User: The target is a two-component system response regulator from an Alphaproteobacteria bacterium.

Target sequence: MSKSVLIVEDNALVIEMYRSALRTLDVDVFEARNGQDALTLAAKHQPDLVLMDILLPGDSGYDVLKQMRASPGGGHPVVLAVTTAATKADAAKVANAGFNGLIPKPINIQNFIETVRRNLAG

Starting nanobody, numbered sequentially along its chain: QVQLQESGGGLVQPGGSLRLSCAASGRISSTSYMSWFRQAPGKEREFVAVAGWGDDFTFYADSVQGRFTVSRDDAKNTVYLQMNSLKPEDTAVYYCAIDSFFITTPAADYWGQGTQVTVSS

Co-folded model of the target and the binder:
């Protein structure tokens, strides 16, 4: 079975950048542009990895994670926050909320590909 | 290029203590994170603890919270893991890792070679 990634990002250009970067990996990619779609796709597809922008319009990525973890059969995906708000104080908030990591924007494309690959290999 | 060397492992009885060291050779950015992972036989490498380089940020796995403490000595370019109240389930090879961002999965940029900790009578 192919591994799968759910991208939670409201900006279509950013989504296309992620899709393009991930084309070299053998993964299925799903995309959500808001918190409700993210929860629906996570429940439906049970992704191995979620890349979540915590600064979503109308939604908080923190609230989306909380709901994702609370849903029946909510699974055990690795969830990485991806955000411009990436200070050490932000890292503490992200860690305490239950994210498995924080990737700062702007994304280094090669580092991003390797990070995704490593999180899907194990 | 950063090279990491762990030391301080050994055999200890349950309830005992050990202090692990991870010495870094090379440049470490103030935005980096240094972390400890461990791998027991037949298991995947798992997160133990992390410290931010250049500030007081720390974060611990639930299984070690309250028993393990990370600290650092900036002058020696070294991070420490103080392990108290050791249990047989803490037996593992302990690895030091460094990353450019916070992460609790074993997807680090750089790893040491590991140091063995054995908790047994």

Reply: All structures and binding effects here are computed, and it would take experiments to confirm them.

User: What is the expected affinity change for the F59L candidate?

Reply: A large decrease. In the starting design, our template, Phe59 of CDR2 rests against target Ala95. With leucine, no reliable binding arrangement emerges, so the broad aromatic ring may matter.

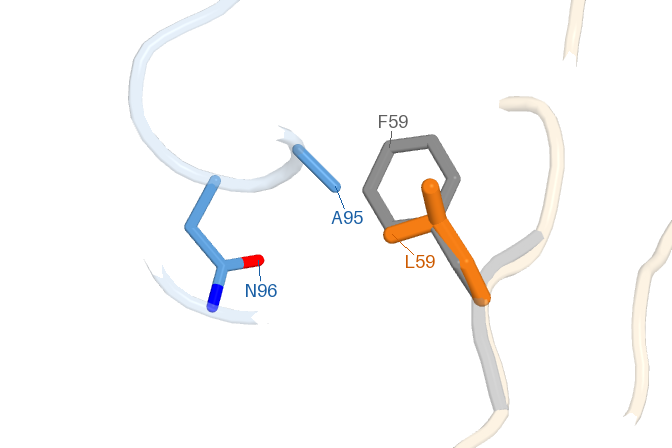
F59L overlaid on the template's pose, with the old side chain gray, the new one orange, and target Ala95 and Asn96 blue. Throughout, dashed lines are the polar contacts of just the one model drawn; the text counts only contacts that most of the models share.

User: Would the nanobody with I103P bind more weakly than the template, or more strongly?

Reply: Far more weakly, the prediction says. The binder's Ile103, in CDR3, contacts target Leu80, whereas the proline candidate cannot be placed with confidence. Proline restricts the backbone and may distort the loop.

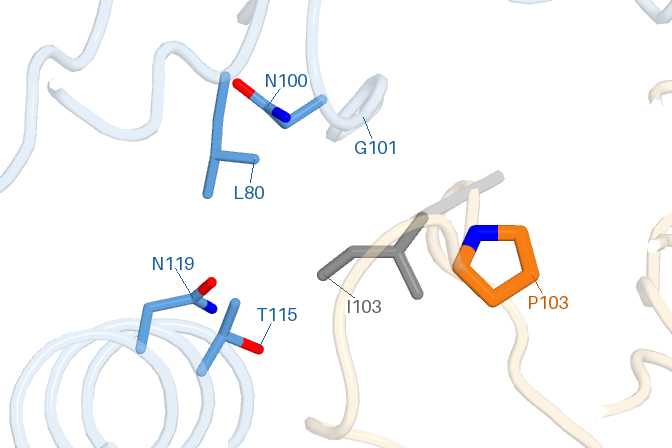
I103P overlaid on the template's pose, with target Leu80, Asn100 and Gly101.

User: Is binding better after F59I, or not?

Reply: No, it is predicted to be much worse. Isoleucine replaces the ring lying on target Ala95, and the complex becomes uncertain, as with leucine. Hydrophobicity alone seems insufficient here.

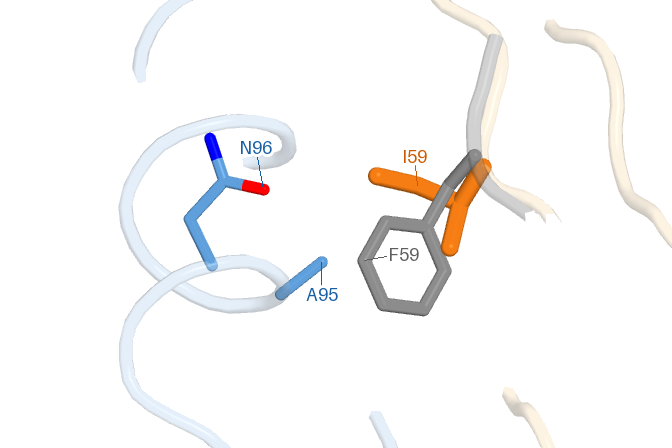
F59I beside target Ala95 and Asn96.

User: How is affinity expected to change with F102Y?

Reply: It falls sharply. Phe102 in CDR3 nestles against target Ala91, Val94, Ala95 and Gly101, and its backbone hydrogen-bonds to that of target Leu102. Tyrosine yields no dependable pose, perhaps because its hydroxyl suits this nonpolar patch poorly.

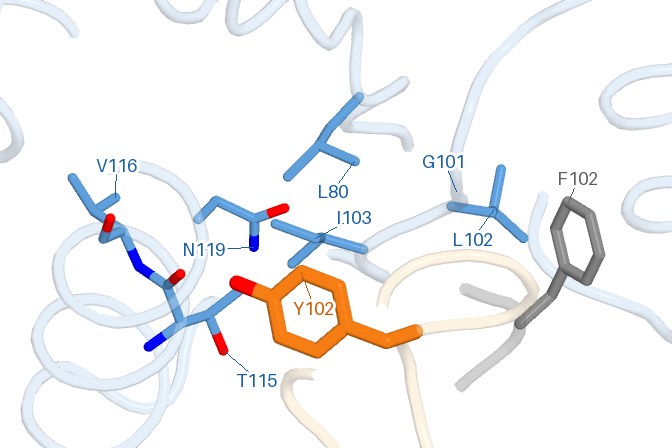
F102Y overlaid on the template's pose, with target Leu80, Gly101 and Leu102.

User: Would A108G weaken binding or strengthen it?

Reply: Weaken it greatly, by prediction. Ala108 in CDR3 only grazes target Arg118, yet glycine leaves the binder without a credible placement. So faint a contact doesn't explain that, though added loop flexibility might.

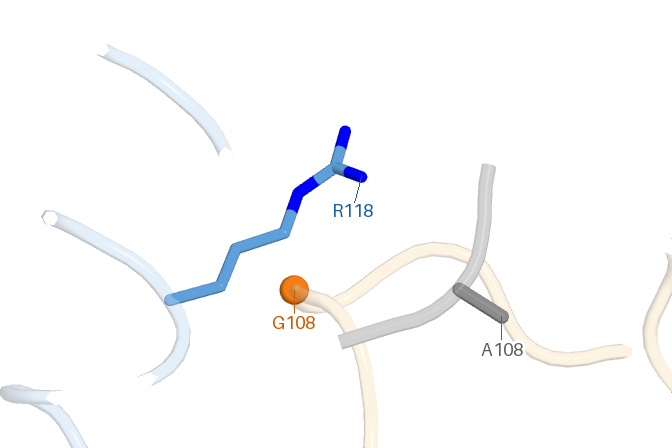
A108G overlaid on the template's pose, with target Arg118.

User: Does G52D improve binding, or not?

Reply: No, computed binding is worse. Gly52 in CDR2 hardly reaches target Lys88, while aspartate lies against it and forms a salt bridge. However, binder Phe102 loses contact with target Ala91, so the charge pair may come at the cost of nonpolar packing.

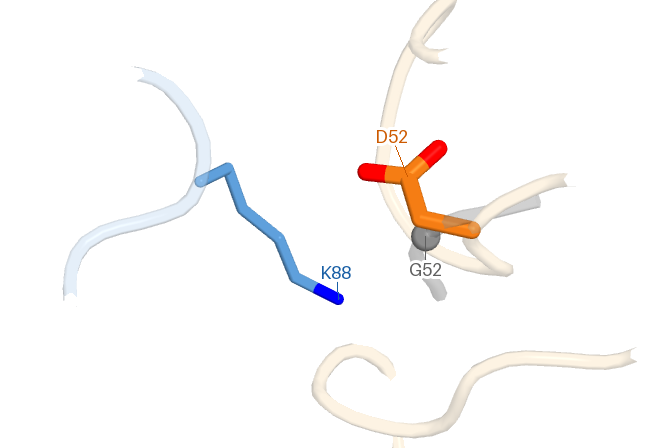
G52D beside target Lys88.

User: What affinity change is expected from S30Y?

Reply: A decrease. Ser30 in CDR1 makes a backbone hydrogen bond to target Lys88, which tyrosine merely brushes. Binder Phe102 again parts from target Ala91, suggesting that the bulky substitution shifts how the nanobody sits.

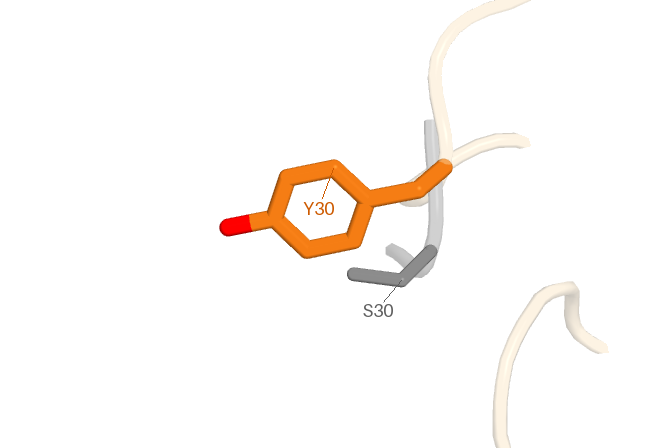
S30Y, with no target residue near enough to draw.

User: Would the T104V candidate be a weaker binder than the template, or a stronger one?

Reply: Much weaker, as modelled. Thr104 in CDR3 pairs backbone to backbone with target Asn100, and its hydroxyl also bonds to that residue's backbone. Valine, similar in size but lacking the hydroxyl, gives no trustworthy complex, which points to a need for that polar group.

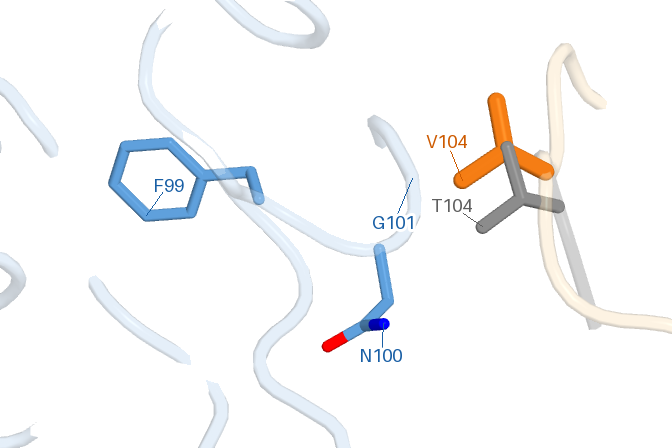
T104V with target Phe99, Asn100 and Gly101.

User: Is binding better after A107R?

Reply: No, it is predicted to be far worse, so the starting design remains the template. Ala107 in CDR3 sits against target Arg118, and the arginine candidate finds no convincing fit. Crowding and repulsion between positive charges are plausible causes.

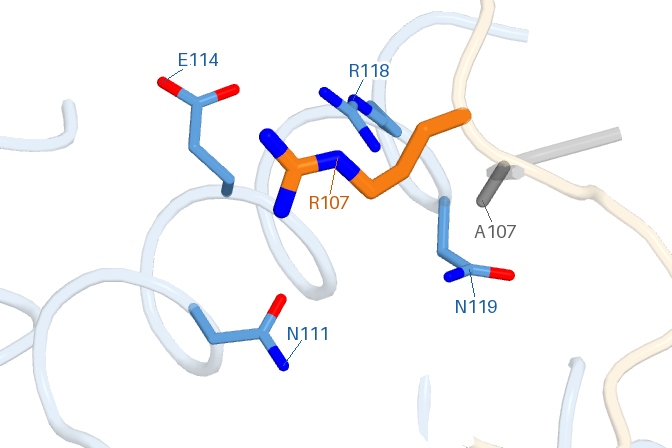
A107R overlaid on the template's pose, with target Glu114, Arg118 and Asn119.

User: What is the expected affinity change for D99S/F101Y?

Reply: An increase, and this candidate becomes the template. Neither aspartate nor serine at CDR3 position 99 touches the target consistently. Binder Tyr101 keeps phenylalanine's contacts with target Ile103 and Pro104 but loses target Thr115. These contacts don't explain the gain, and neither substitution can be credited alone.

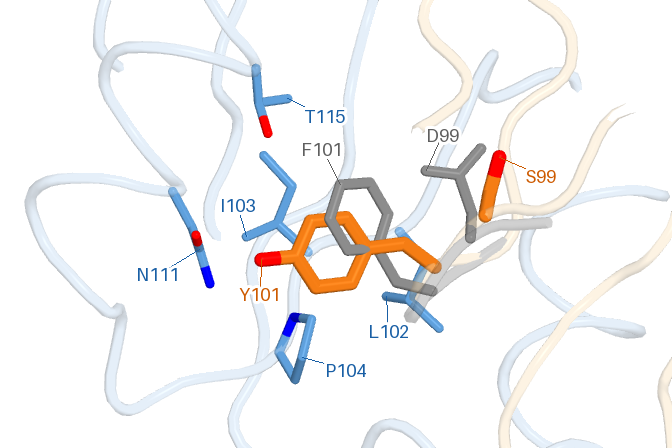
D99S/F101Y with target Ile103, Pro104, Asn111 and Thr115.

User: Would Y101R bind more weakly than this new template, or more strongly?

Reply: Far more weakly, according to the prediction. Arginine hydrogen-bonds to target Thr115 but gives up the ring's packing against target Ile103 and Pro104. That nonpolar surface apparently prefers an aromatic ring to a flexible, charged chain.

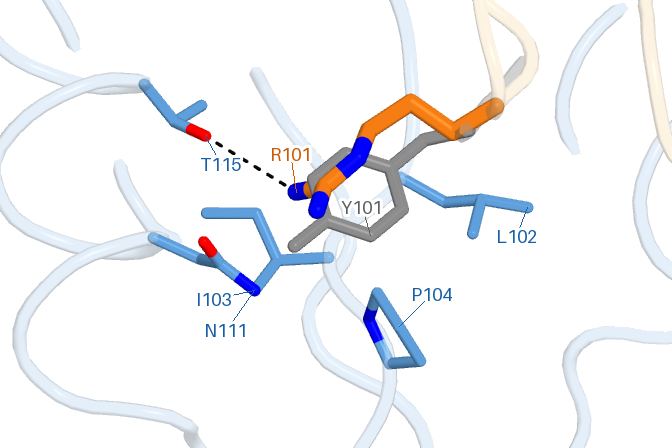
Y101R with target Ile103, Pro104 and Thr115.

User: Does T105S make binding better, or not?

Reply: No, modelled binding is worse. Thr105 in CDR3 touches target Val78 and Asn100 and hydrogen-bonds to target Asn119. Serine keeps all but the Asn100 contact, while binder Trp53 loses its backbone hydrogen bond to target Lys88. New contacts from binder Tyr101, Ala107 and Asp109 don't compensate. Threonine's methyl group may help seat the loop.

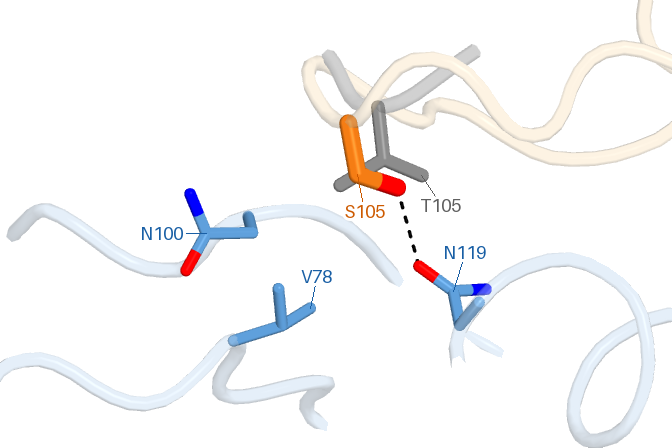
T105S with target Val78, Asn100 and Asn119.

User: What change in affinity is expected with F57D?

Reply: None to speak of, so the template stays. Phe57 in CDR2 covers target Ala91 and Ala92, whereas aspartate leans on target Lys88. Binder Phe59, Tyr101 and Ala107 gain contacts while binder Asp55 and Phe102 lose some, and these shifts may cancel out.

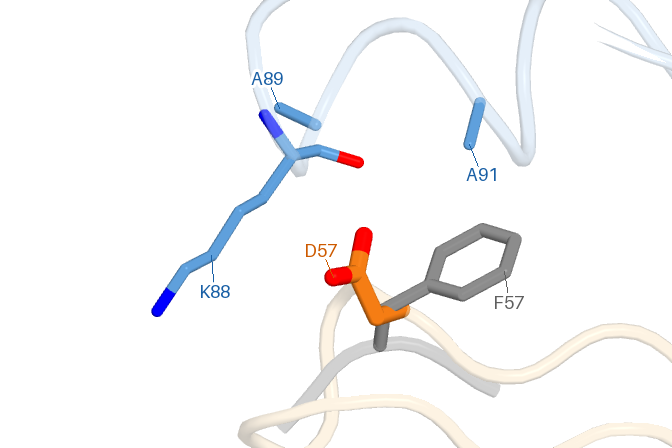
F57D with target Lys88, Ala89 and Ala91, the template overlaid on the candidate's pose.

User: Would F59K make binding weaker or stronger?

Reply: Much weaker, as computed. Lysine still touches target Ala95 and adds a hydrogen bond to its backbone, but binder Phe57 and Phe102 both lose target Ala91. Together with leucine and isoleucine, this suggests that the ring supports the surrounding aromatic packing.

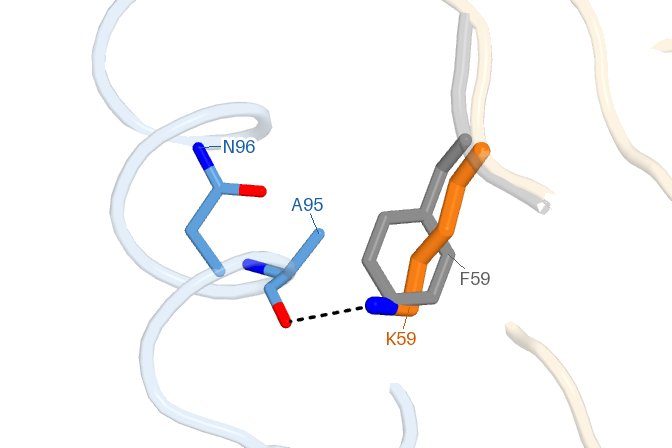
F59K beside target Ala95 and Asn96.

User: Is binding better after I103L in the nanobody, or not?

Reply: Yes, it is predicted to be better, and the substitution joins the template. Binder Ile103 by now only skims target Asn100 and Gly101. Leucine settles against target Thr115, and binder Tyr101 gains contact with target Asn111. Branching farther from the backbone probably fits this spot better.

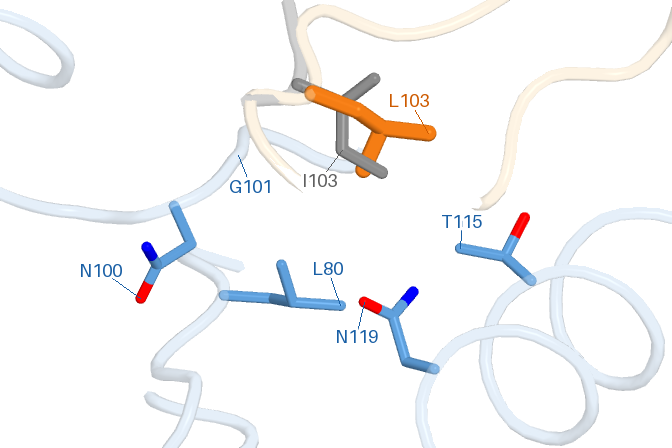
I103L with target Asn100, Gly101 and Thr115.

User: What is the expected affinity change for D55G?

Reply: An increase, so it is kept. In the template, Asp55 of CDR2 lies against target Lys88 and forms a salt bridge with it, while glycine makes no lasting target contact. The contacts don't explain the gain. Possibly glycine relaxes the loop and the charge pair is worth little.

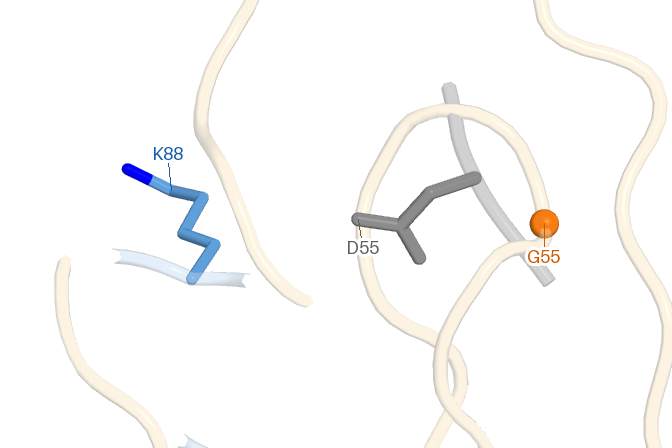
D55G beside target Lys88.

User: Which design is best overall?

Reply: The one carrying D55G/D99S/F101Y/I103L. It is predicted to bind far better than the starting nanobody, with a confidently modelled interface.

Its sequence: QVQLQESGGGLVQPGGSLRLSCAASGRISSTSYMSWFRQAPGKEREFVAVAGWGGDFTFYADSVQGRFTVSRDDAKNTVYLQMNSLKPEDTAVYYCAISSYFLTTPAADYWGQGTQVTVSS

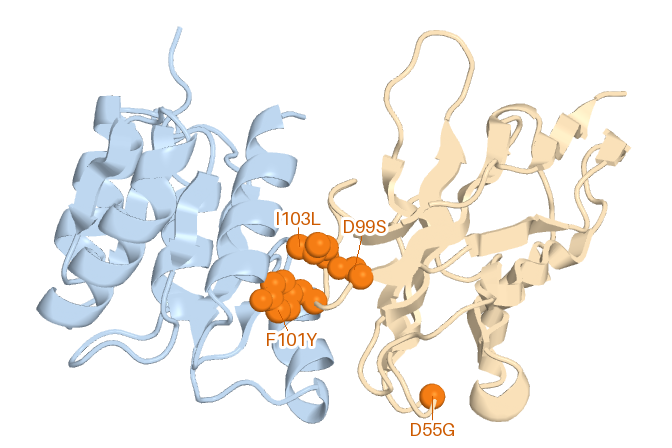
The whole final complex, with the target pale blue, the binder pale orange and side chains that differ from the start as orange spheres.

User: What does this target want from a binder?

Reply: The predictions favor an interface carried by CDR3, with aromatic support from CDR2. Binder position 101 suits a ring over target Ile103 and Pro104. Position 102 suits phenylalanine against target Ala95 and Gly101, its backbone paired with target Leu102, and position 103 suits leucine against target Thr115. Binder Thr104 and Thr105 supply hydrogen bonds to target Asn100 and Asn119, respectively. Target Arg118 is met by the binder's small Ala107 and a salt bridge from its Asp109. In CDR2, position 59 favors phenylalanine on target Ala95, position 55 favors glycine over aspartate, and position 57 accepts phenylalanine or aspartate.

In the binder, the predictions argue against losing the rings at 59 and 101, adding a hydroxyl at 102 or removing it at 104, and trimming 105 to serine. They also disfavor proline at 103, arginine at 107, glycine at 108 and tyrosine at 30. Salt bridges to target Lys88 look like a poor goal, since at both 52 and 55 glycine is predicted to give better binding than an aspartate that forms one.